# Fitting a minibinder to a Cytophagales protein

The target is a 3-keto-disaccharide hydrolase domain-containing protein from Cytophagales. The site combines a patch of strands with loops carrying both charged and hydrophobic side chains.

Target sequence, which may cover just one domain: MTLRLLPVYACWLMVTPAMAQSSAKWQSLFNGKDLSGWETYLDKPYAKDGENDKTPSIGLNNDPNHVFSVVTVDGKPALRISGETFGGINTLADYGNYHLRMEFKWGTKKWPPKLDRPRDSGLLYHSVGPHGTPMLWMESFELQVQEGDCGDYWGVMNVLADITARKTEKGAYVYDPSASIIQFQDKTPVGRSCLKNPDAEKPSGQWNVLELYCFGDTCVHVMNGKVNLVLTKTRHIVNGQVEPLTKGKLQIQSEGAEVFYRNIQLRNISQLPAELVK

Starting binder, with 70 residues and three helices: GIEERFREFVEWYSRGDREIAEFLNEKKPEIIAKLREAARLAGDNERLFRRYMKGIARDFVEEFYRLKAA

This is the structural model for those sequences.
């Protein structure tokens, strides 16, 4: 009685496309040691009564007071932004079609002229053009990081975006996925900002998880696991013409308050996660 | 009052820059009109008023930079 050997080839196990989906690796944009891969731009130091009218901006890659530094907070490396001087830190590389995840926590220090204001920072994305000429921030879309306003949208310079939003009785626009599509543009009655919904911000002094998904012309603001706001048709005006804006640098602002950022990770994506579009 | 809010507006958002302060003061009638509307909309809600005030400031400070670059 002859026993026939069954084919034992496992080649059918190799037909899964899971490797293609998993080919997008997390990369750390912050190495925990120094600011390699980033550049800084700082405005002139604050002074009251016009005492620094003739003082030039500190400028590119010059940070004598260590507004941007690497520190240890809660046992892990963090980017410290002192808030002392207005400015920003931005990636050298451009990014598009990505999932960004990072954590932030407010520090205790505040600086004039914002000693009596909410703590303020911000994530500016799809950043393009020069910084410091004509203005401090590069042209961009903003995921707001300010006490009480984390997750809000602001447009910086000549950008436009569409958001499903409802106008409140108080005149502000708020994200509502069931509402009509509204175009947000500076110098229009609608304007260039939209309130997050819901409020998912943790109390100051606790770590928040901030995520940003950008794919094609769609950008999603996520705070502590909750979708706060969705932009579509991200675009800007260049020489009087509207052009898509779907990639650029990441900027993080120094605006008068101490803040720590950590675990700044990015991966390329080939689609938005299905749960974000529901 | 509104004059005090305007003085605070200029102080906070010029950030000690005389050129920005001069520009904001030149635009005082327009800025005051916007601050009055912001106050009406916000009522007693200081956080909402400050959000409107920040938006107004960003609009005018960005305009300053655009004009300076031209």
């Amino acid at each position: 009685m002859t026993l026939r050997l069954l084919p034992v080839y496992a080649c059918w196990l190799m037909v899964t496309p899971a490797m293609a989906q998993s080919s997008a690796k997390w990369q750390s944009l912050f190495n925990g040691k120094d600011l390699s891969g980033w550049e800084t731009y700082l405005d002139k130091p604050y002074a009251k009564d016009g005492e620094n009218d003739k003082t030039p901006s500190i400028g590119l890659n010059n940070d004598p007071n260590h507004v941007f530094s690497v520190v240890t907070v809660d046992g892990k490396p963090a980017l410290r932004i002192s808030g002392e001087t207005f400015g920003g830190i931005n990636t050298l590389a451009d990014y598009g079609n990505y999932h960004l995840r990072m954590e932030f926590k407010w520090g205790t220090k505040k600086w004039p002229p914002k000693l009596d204001r909410p703590r303020d920072s911000g994530l500016l994305y799809h950043s393009v053009g020069p910084h410091g000429t004509p203005m401090l921030w590069m042209e961009s879309f903003e995921l707001q990081v300010q006490e009480g306003d984390c997750g809000d949208y602001w447009g910086v310079m000549n950008v436009l975006a569409d958001i499903t939003a409802r106008k409140t009785e108080k005149g502000a626009y708020v994200y509502d996925p069931s509402a009509s599509i509204i175009q947000f543009q500076d110098k229009t009655p609608v304007g260039r900002s939209c309130l997050k919904n819901p409020d998912a911000e943790k109390p100051s002094g606790q770590w928040n998880v901030l995520e940003l998904y950008c794919f094609g012309d769609t950008c999603v603001h996520v705070m502590n696991g909750k979708v706060n706001l969705v932009l579509t048709k991200t675009r800007h005006i260049v020489n009087g013409q509207v052009e898509p804006l779907t990639k650029g640098k990441l900027q993080i602002q120094s605006e008068g308050a101490e803040v720590f950022y950590r675990n700044i990770q990015l991966r390329n994506i080939s689609q938005l996660p299905a749960e974000l579009v529901k | 009052g509104i004059e005090e809010r305007f003085r605070e507006f200029v102080e906070w958002y010029s950030r000690g820059d005389r050129e920005i302060a001069e520009f904001l003061n030149e635009k005082k009638p327009e800025i005051i009109a916007k601050l009055r509307e912001a106050a009406r909309l916000a009522g007693d809600n200081e956080r909402l008023f400050r959000r409107y005030m920040k938006g107004i400031a960003r609009d005018f400070v960005e305009e300053f930079y655009r004009l300076k670059a031209a």

All structures and outcomes here are computed predictions, not laboratory measurements. Each variant edits the running best binder, initially the starting design, and is compared with it.

## Helix 3 and the first loop

Binder Leu48 rests against target Lys170, while binder Arg51 forms a salt bridge with target Asp152 and touches Leu195. What happens to binding with L48F+R51K?

It is predicted to stay put, so the starting design remains. Phe48 still meets target Lys170, and Lys51 keeps arginine's partners while adding a salt bridge to target Asp149. Preserving hydrophobic character and positive charge probably explains the tolerance.

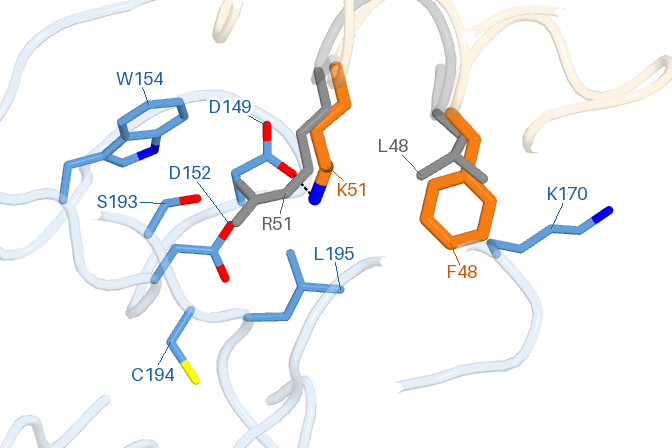
L48F+R51K near target Asp149, Asp152, Lys170 and Leu195, with old side chains gray, new ones orange and target residues blue. Throughout, dashed lines are the polar contacts of just the one model drawn; the description keeps to bonds found in a majority of the models.

Binder Arg50 lies against target Arg117 despite their like charges. Binder Glu62 touches target Met135 and Met157 and pairs with Arg192. How does binding shift, if at all, with R50Q+E62N?

The prediction shifts downward, with no reliable pose to inspect. Asparagine is shorter than glutamate and uncharged, so losing the salt bridge may outweigh any relief from repulsion at position 50.

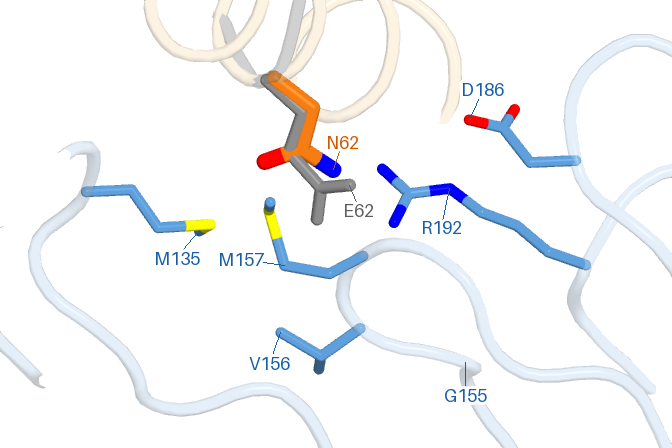
E62N overlaid on the earlier pose, near target Met135, Met157 and Arg192.

Binder Tyr13 only grazes target Arg117, and binder Gly16 brushes the target loop around Tyr46 and Asn52. What is the call on Y13W+G16N: keep, cut or indifferent?

Cut, since predicted binding worsens. These light contacts do not explain the loss, though the binder's loop may need glycine's small size or backbone freedom.

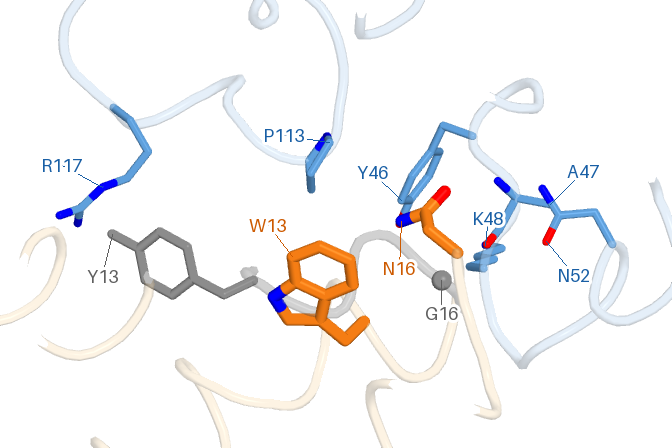
Y13W+G16N overlaid on the earlier pose, near target Tyr46, Asn52 and Arg117.

Back on helix 3, binder Leu48 meets target Lys170 and binder Arg51 pairs with target Asp152. Does L48Y+R51E bind more tightly or more loosely than the running best?

More loosely, according to the prediction. The placement is uncertain, but Glu51 would bring negative charge toward target Asp149 and Asp152. Repulsion is plausible, although the tyrosine could also contribute.

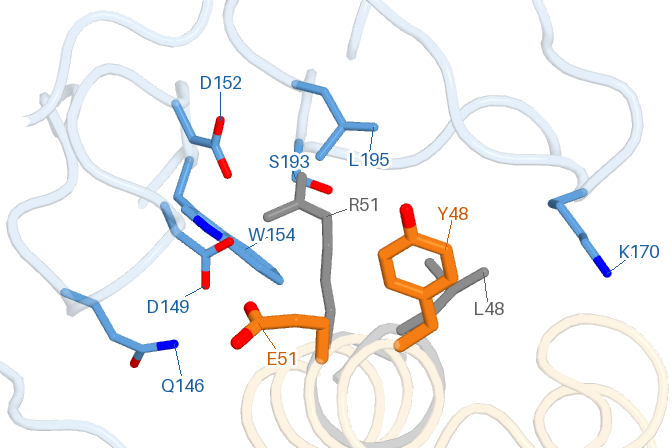
L48Y+R51E overlaid on the earlier pose, near target Asp149, Asp152 and Lys170.

Binder Lys54 makes a salt bridge with target Asp120 and a hydrogen bond with Gln146, while binder Glu62 pairs with target Arg192. Will the target be bound less tightly after K54S+E62L?

Yes, weaker binding is predicted. Leucine might suit the target's nearby methionines, but neither replacement can form a salt bridge, which may be the greater cost.

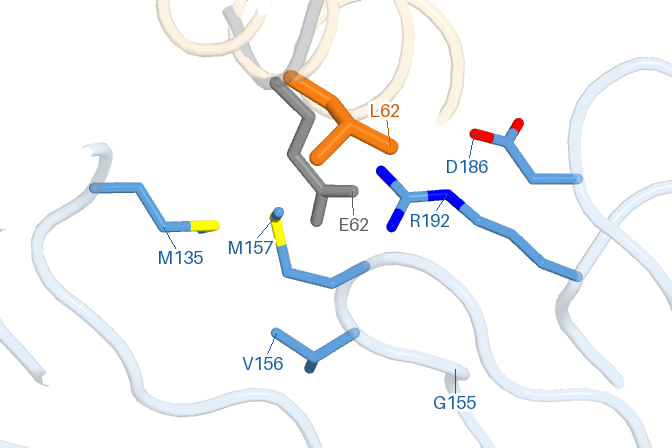
E62L overlaid on the earlier pose, near target Met135, Met157 and Arg192.

Binder Arg47 skims target Glu147, Gly148 and Asp149, and binder Lys54 reaches target Asp120 and Gln146. What happens to binding with R47L+K54A?

It is expected to go down. Both edits remove positive charge beside acidic target loops, a likely disadvantage, though their effects cannot be separated.

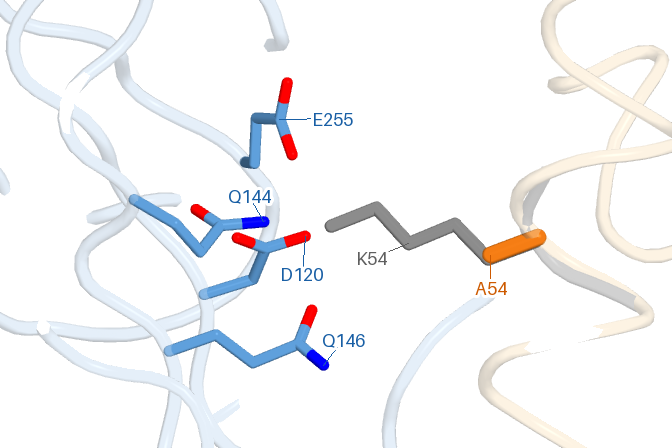
K54A overlaid on the earlier pose, near target Asp120, Gln144 and Gln146.

Binder Asp17 forms a salt bridge with target Lys44, as binder Arg51 does with target Asp152. How does binding shift with D17Q+R51L?

Predicted binding holds level, and the edits are set aside. Gln17 still touches target Lys44 and hydrogen-bonds to Asp43, while Leu51 settles against target Trp154 and Leu195. These contacts may offset the lost salt bridges, so position 51 apparently can do without a positive charge.

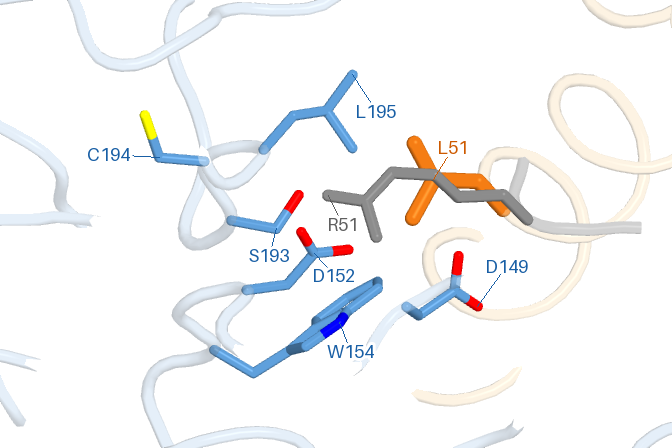
R51L near target Asp152, Trp154 and Leu195.

## Helix 1 and the connecting loops

Binder Glu11 has only glancing contact with target Pro113. Binder Arg15 pairs with target Asp43 and leans on Phe86. Is E11Y+R15F one to keep, cut or shrug at?

Cut, as computed binding worsens and no dependable pose emerges. The aromatic rings may fit poorly around target Phe86 and Pro113, leaving nothing to repay the lost salt bridge.

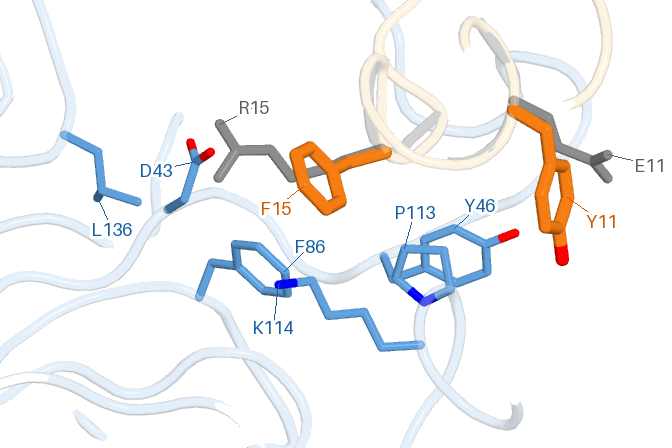
E11Y+R15F overlaid on the earlier pose, near target Asp43, Phe86 and Pro113.

Binder Arg15 contacts target Asp43 and Phe86, whereas binder Asn45 has no consistent target partner. Does R15V+N45D bind more tightly or more loosely than the running best?

Far more tightly, by prediction, and it becomes the running best. Val15 nestles against target Phe86 and Pro113. Asp45 only brushes target Lys170, but the backbone of binder Ala42 gains a hydrogen bond to that lysine. A compact hydrophobic side chain probably suits the first patch and negative charge the second, though neither edit can take sole credit.

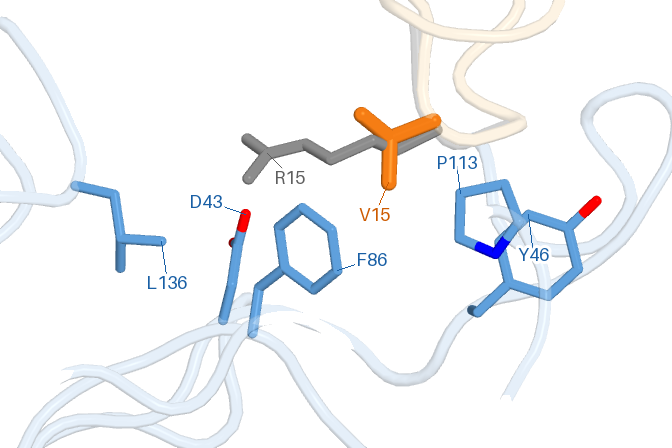
R15V near target Asp43, Phe86 and Pro113.

## Around target Lys170, Trp154 and Arg192

Binder Arg47 now pairs with target Asp149 and hydrogen-bonds to the backbone of Gly148. Binder Leu48 still rests on target Lys170. Will the target be bound less tightly after R47T+L48Q?

Yes, far less tightly in the prediction. Threonine lacks arginine's reach and charge, and polar glutamine may be a poorer partner for the lysine's hydrocarbon stem.

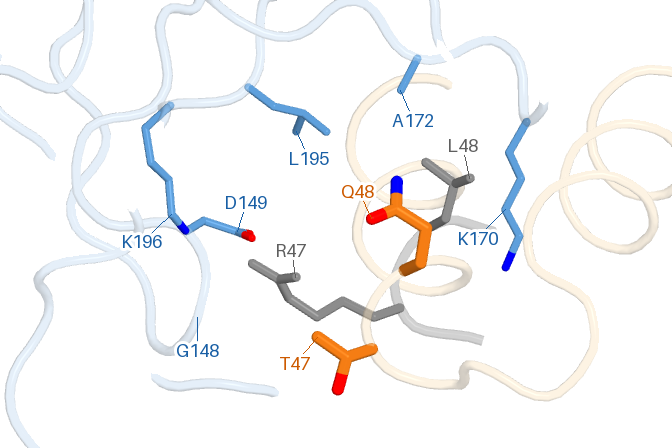
R47T+L48Q near target Gly148, Asp149 and Lys170.

Binder Leu41 also touches target Lys170, while binder Asp59 pairs with target Arg192, close to Asp186. What happens to binding with L41V+D59I?

It is predicted to fall sharply. There is no trustworthy pose, but isoleucine cannot keep the salt bridge, and valine may be too short to reach the lysine.

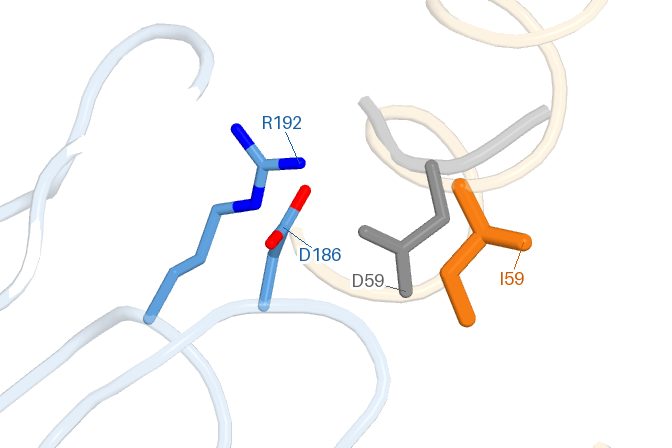
D59I overlaid on the earlier pose, near target Asp186 and Arg192.

Binder Ala42 holds target Lys170 through its backbone. Binder Arg58 pairs with target Glu142 and lies against Trp154 and Arg192. How does binding shift with A42R+R58E?

Steeply downward, the calculation suggests. Each edit could bring like charges together: binder Arg42 with target Lys170, and binder Glu58 with target Glu142. Glutamate may also cover the tryptophan poorly.

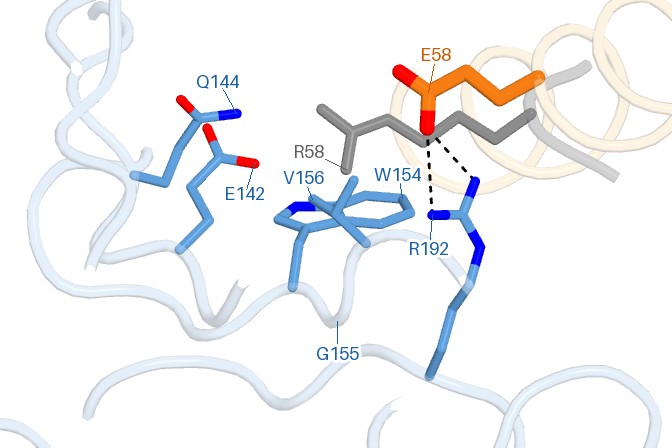
R58E near target Glu142, Trp154 and Arg192.

Binder Val15 sits against target Phe86 and Pro113, and binder Gly55 just reaches target Trp154. What is the call on V15I+G55L: keep, cut or indifferent?

Cut, because predicted binding is much worse. Crowding is a reasonable guess. Leucine adds a whole side chain beside the tryptophan, although even isoleucine's extra carbon might matter at position 15.

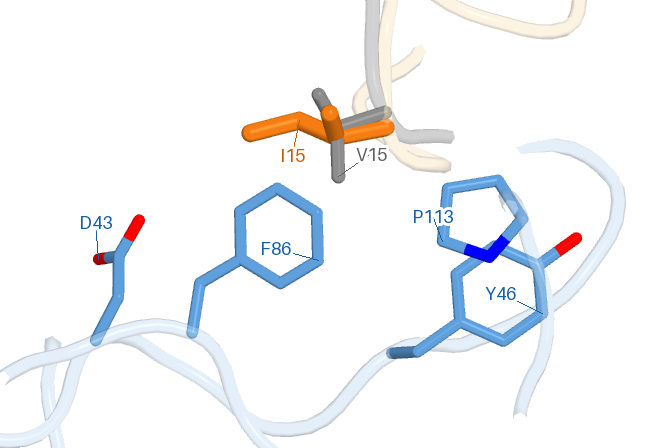
V15I near target Tyr46, Phe86 and Pro113.

Binder Trp12 leans on target Arg117, while binder Arg58 contacts target Glu142, Trp154 and Arg192. Does W12I+R58M bind more tightly or more loosely than the running best?

More tightly, as modelled, and both edits carry forward. Ile12 keeps the contact with target Arg117. Met58 gives up the salt bridge but touches target Val156 as well as Trp154 and Arg192, and binder Asp59 gains contact with target Lys187. A flexible, neutral chain may suit this partly hydrophobic surface better than either charge, though the gain belongs to the pair of edits.

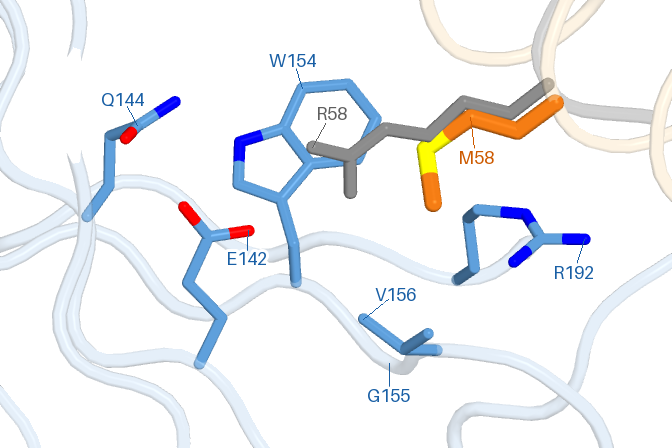
R58M near target Glu142, Trp154, Val156 and Arg192.

## The ends of helix 2

The backbone of binder Ala42 hydrogen-bonds to target Lys170, which binder Asp45 lightly touches. Will the target be bound less tightly after A42E+D45P?

Yes, predicted binding is far weaker. Proline restricts the backbone and may distort the loop beside that lysine. Without a reliable pose, the larger, charged Glu42 remains a suspect too.

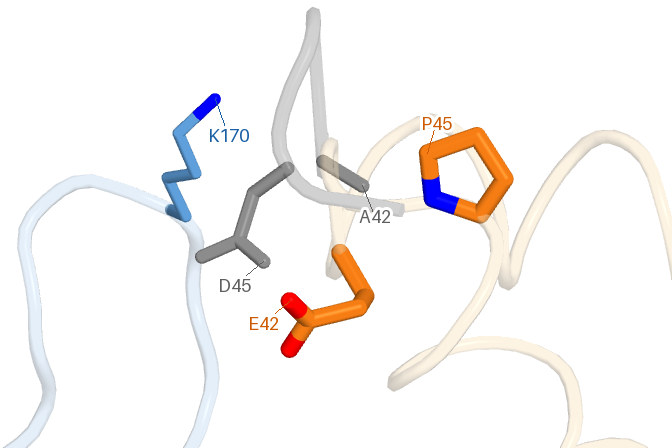
A42E+D45P near target Lys170.

Binder Arg18 pairs with target Asp53 but also sits near the target's positive Lys54. Binder Ala42 bonds to target Lys170. What happens to binding with R18M+A42S?

It is expected to stay about the same, so the running best stands. Met18 touches target Gly50 and Asp53, with a backbone hydrogen bond to the latter, perhaps making up for the salt bridge. Ser42 preserves the backbone bond to target Lys170.

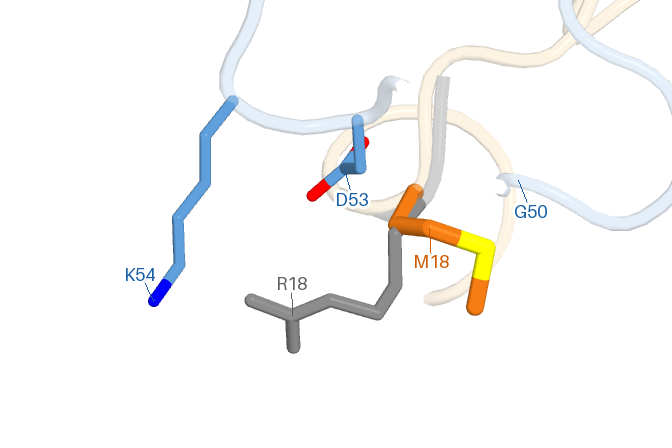
R18M near target Gly50, Asp53 and Lys54.

## The whole interface

The best design overall carries W12I+R15V+N45D+R58M and is predicted to bind far better than the start.

Its sequence: GIEERFREFVEIYSVGDREIAEFLNEKKPEIIAKLREAARLAGDDERLFRRYMKGIAMDFVEEFYRLKAA

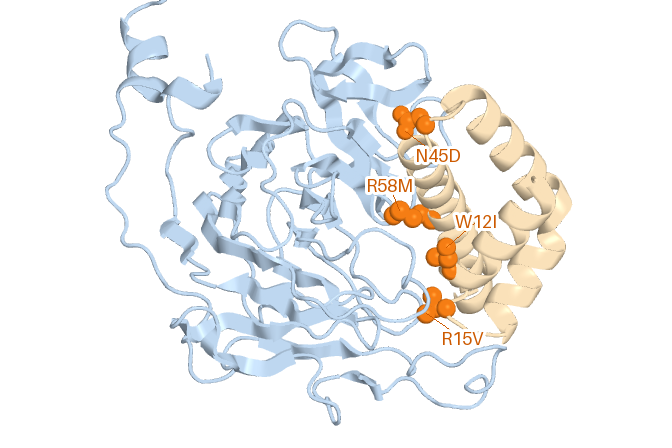
The final complex, with the target pale blue, the binder pale orange and side chains that differ from the start as orange spheres.

Helix 3 carries most of the modelled interface. The predictions favor positive binder residues at 47 and 54, near the target's acidic loops, and methionine at 58 against target Trp154 and Val156. Position 51 accepts arginine, lysine or leucine. Farther along, they favor acidic residues at 59 and 62 to pair with target Arg192. Binder Tyr52, Tyr65 and Arg66 add contacts that no variant tests.

Elsewhere, the predictions favor compact valine at 15 against target Phe86 and Pro113, with isoleucine sufficient at 12. Around target Lys170, they favor leucines at 41 and 48, a small residue at 42 and aspartate at 45.

Because the edits come in pairs, the cautions are inferences: avoid negative charge at binder positions 51 and 58, added bulk at 15, 16 and 55, proline at 45, and removal of the charges at 47, 54, 59 and 62.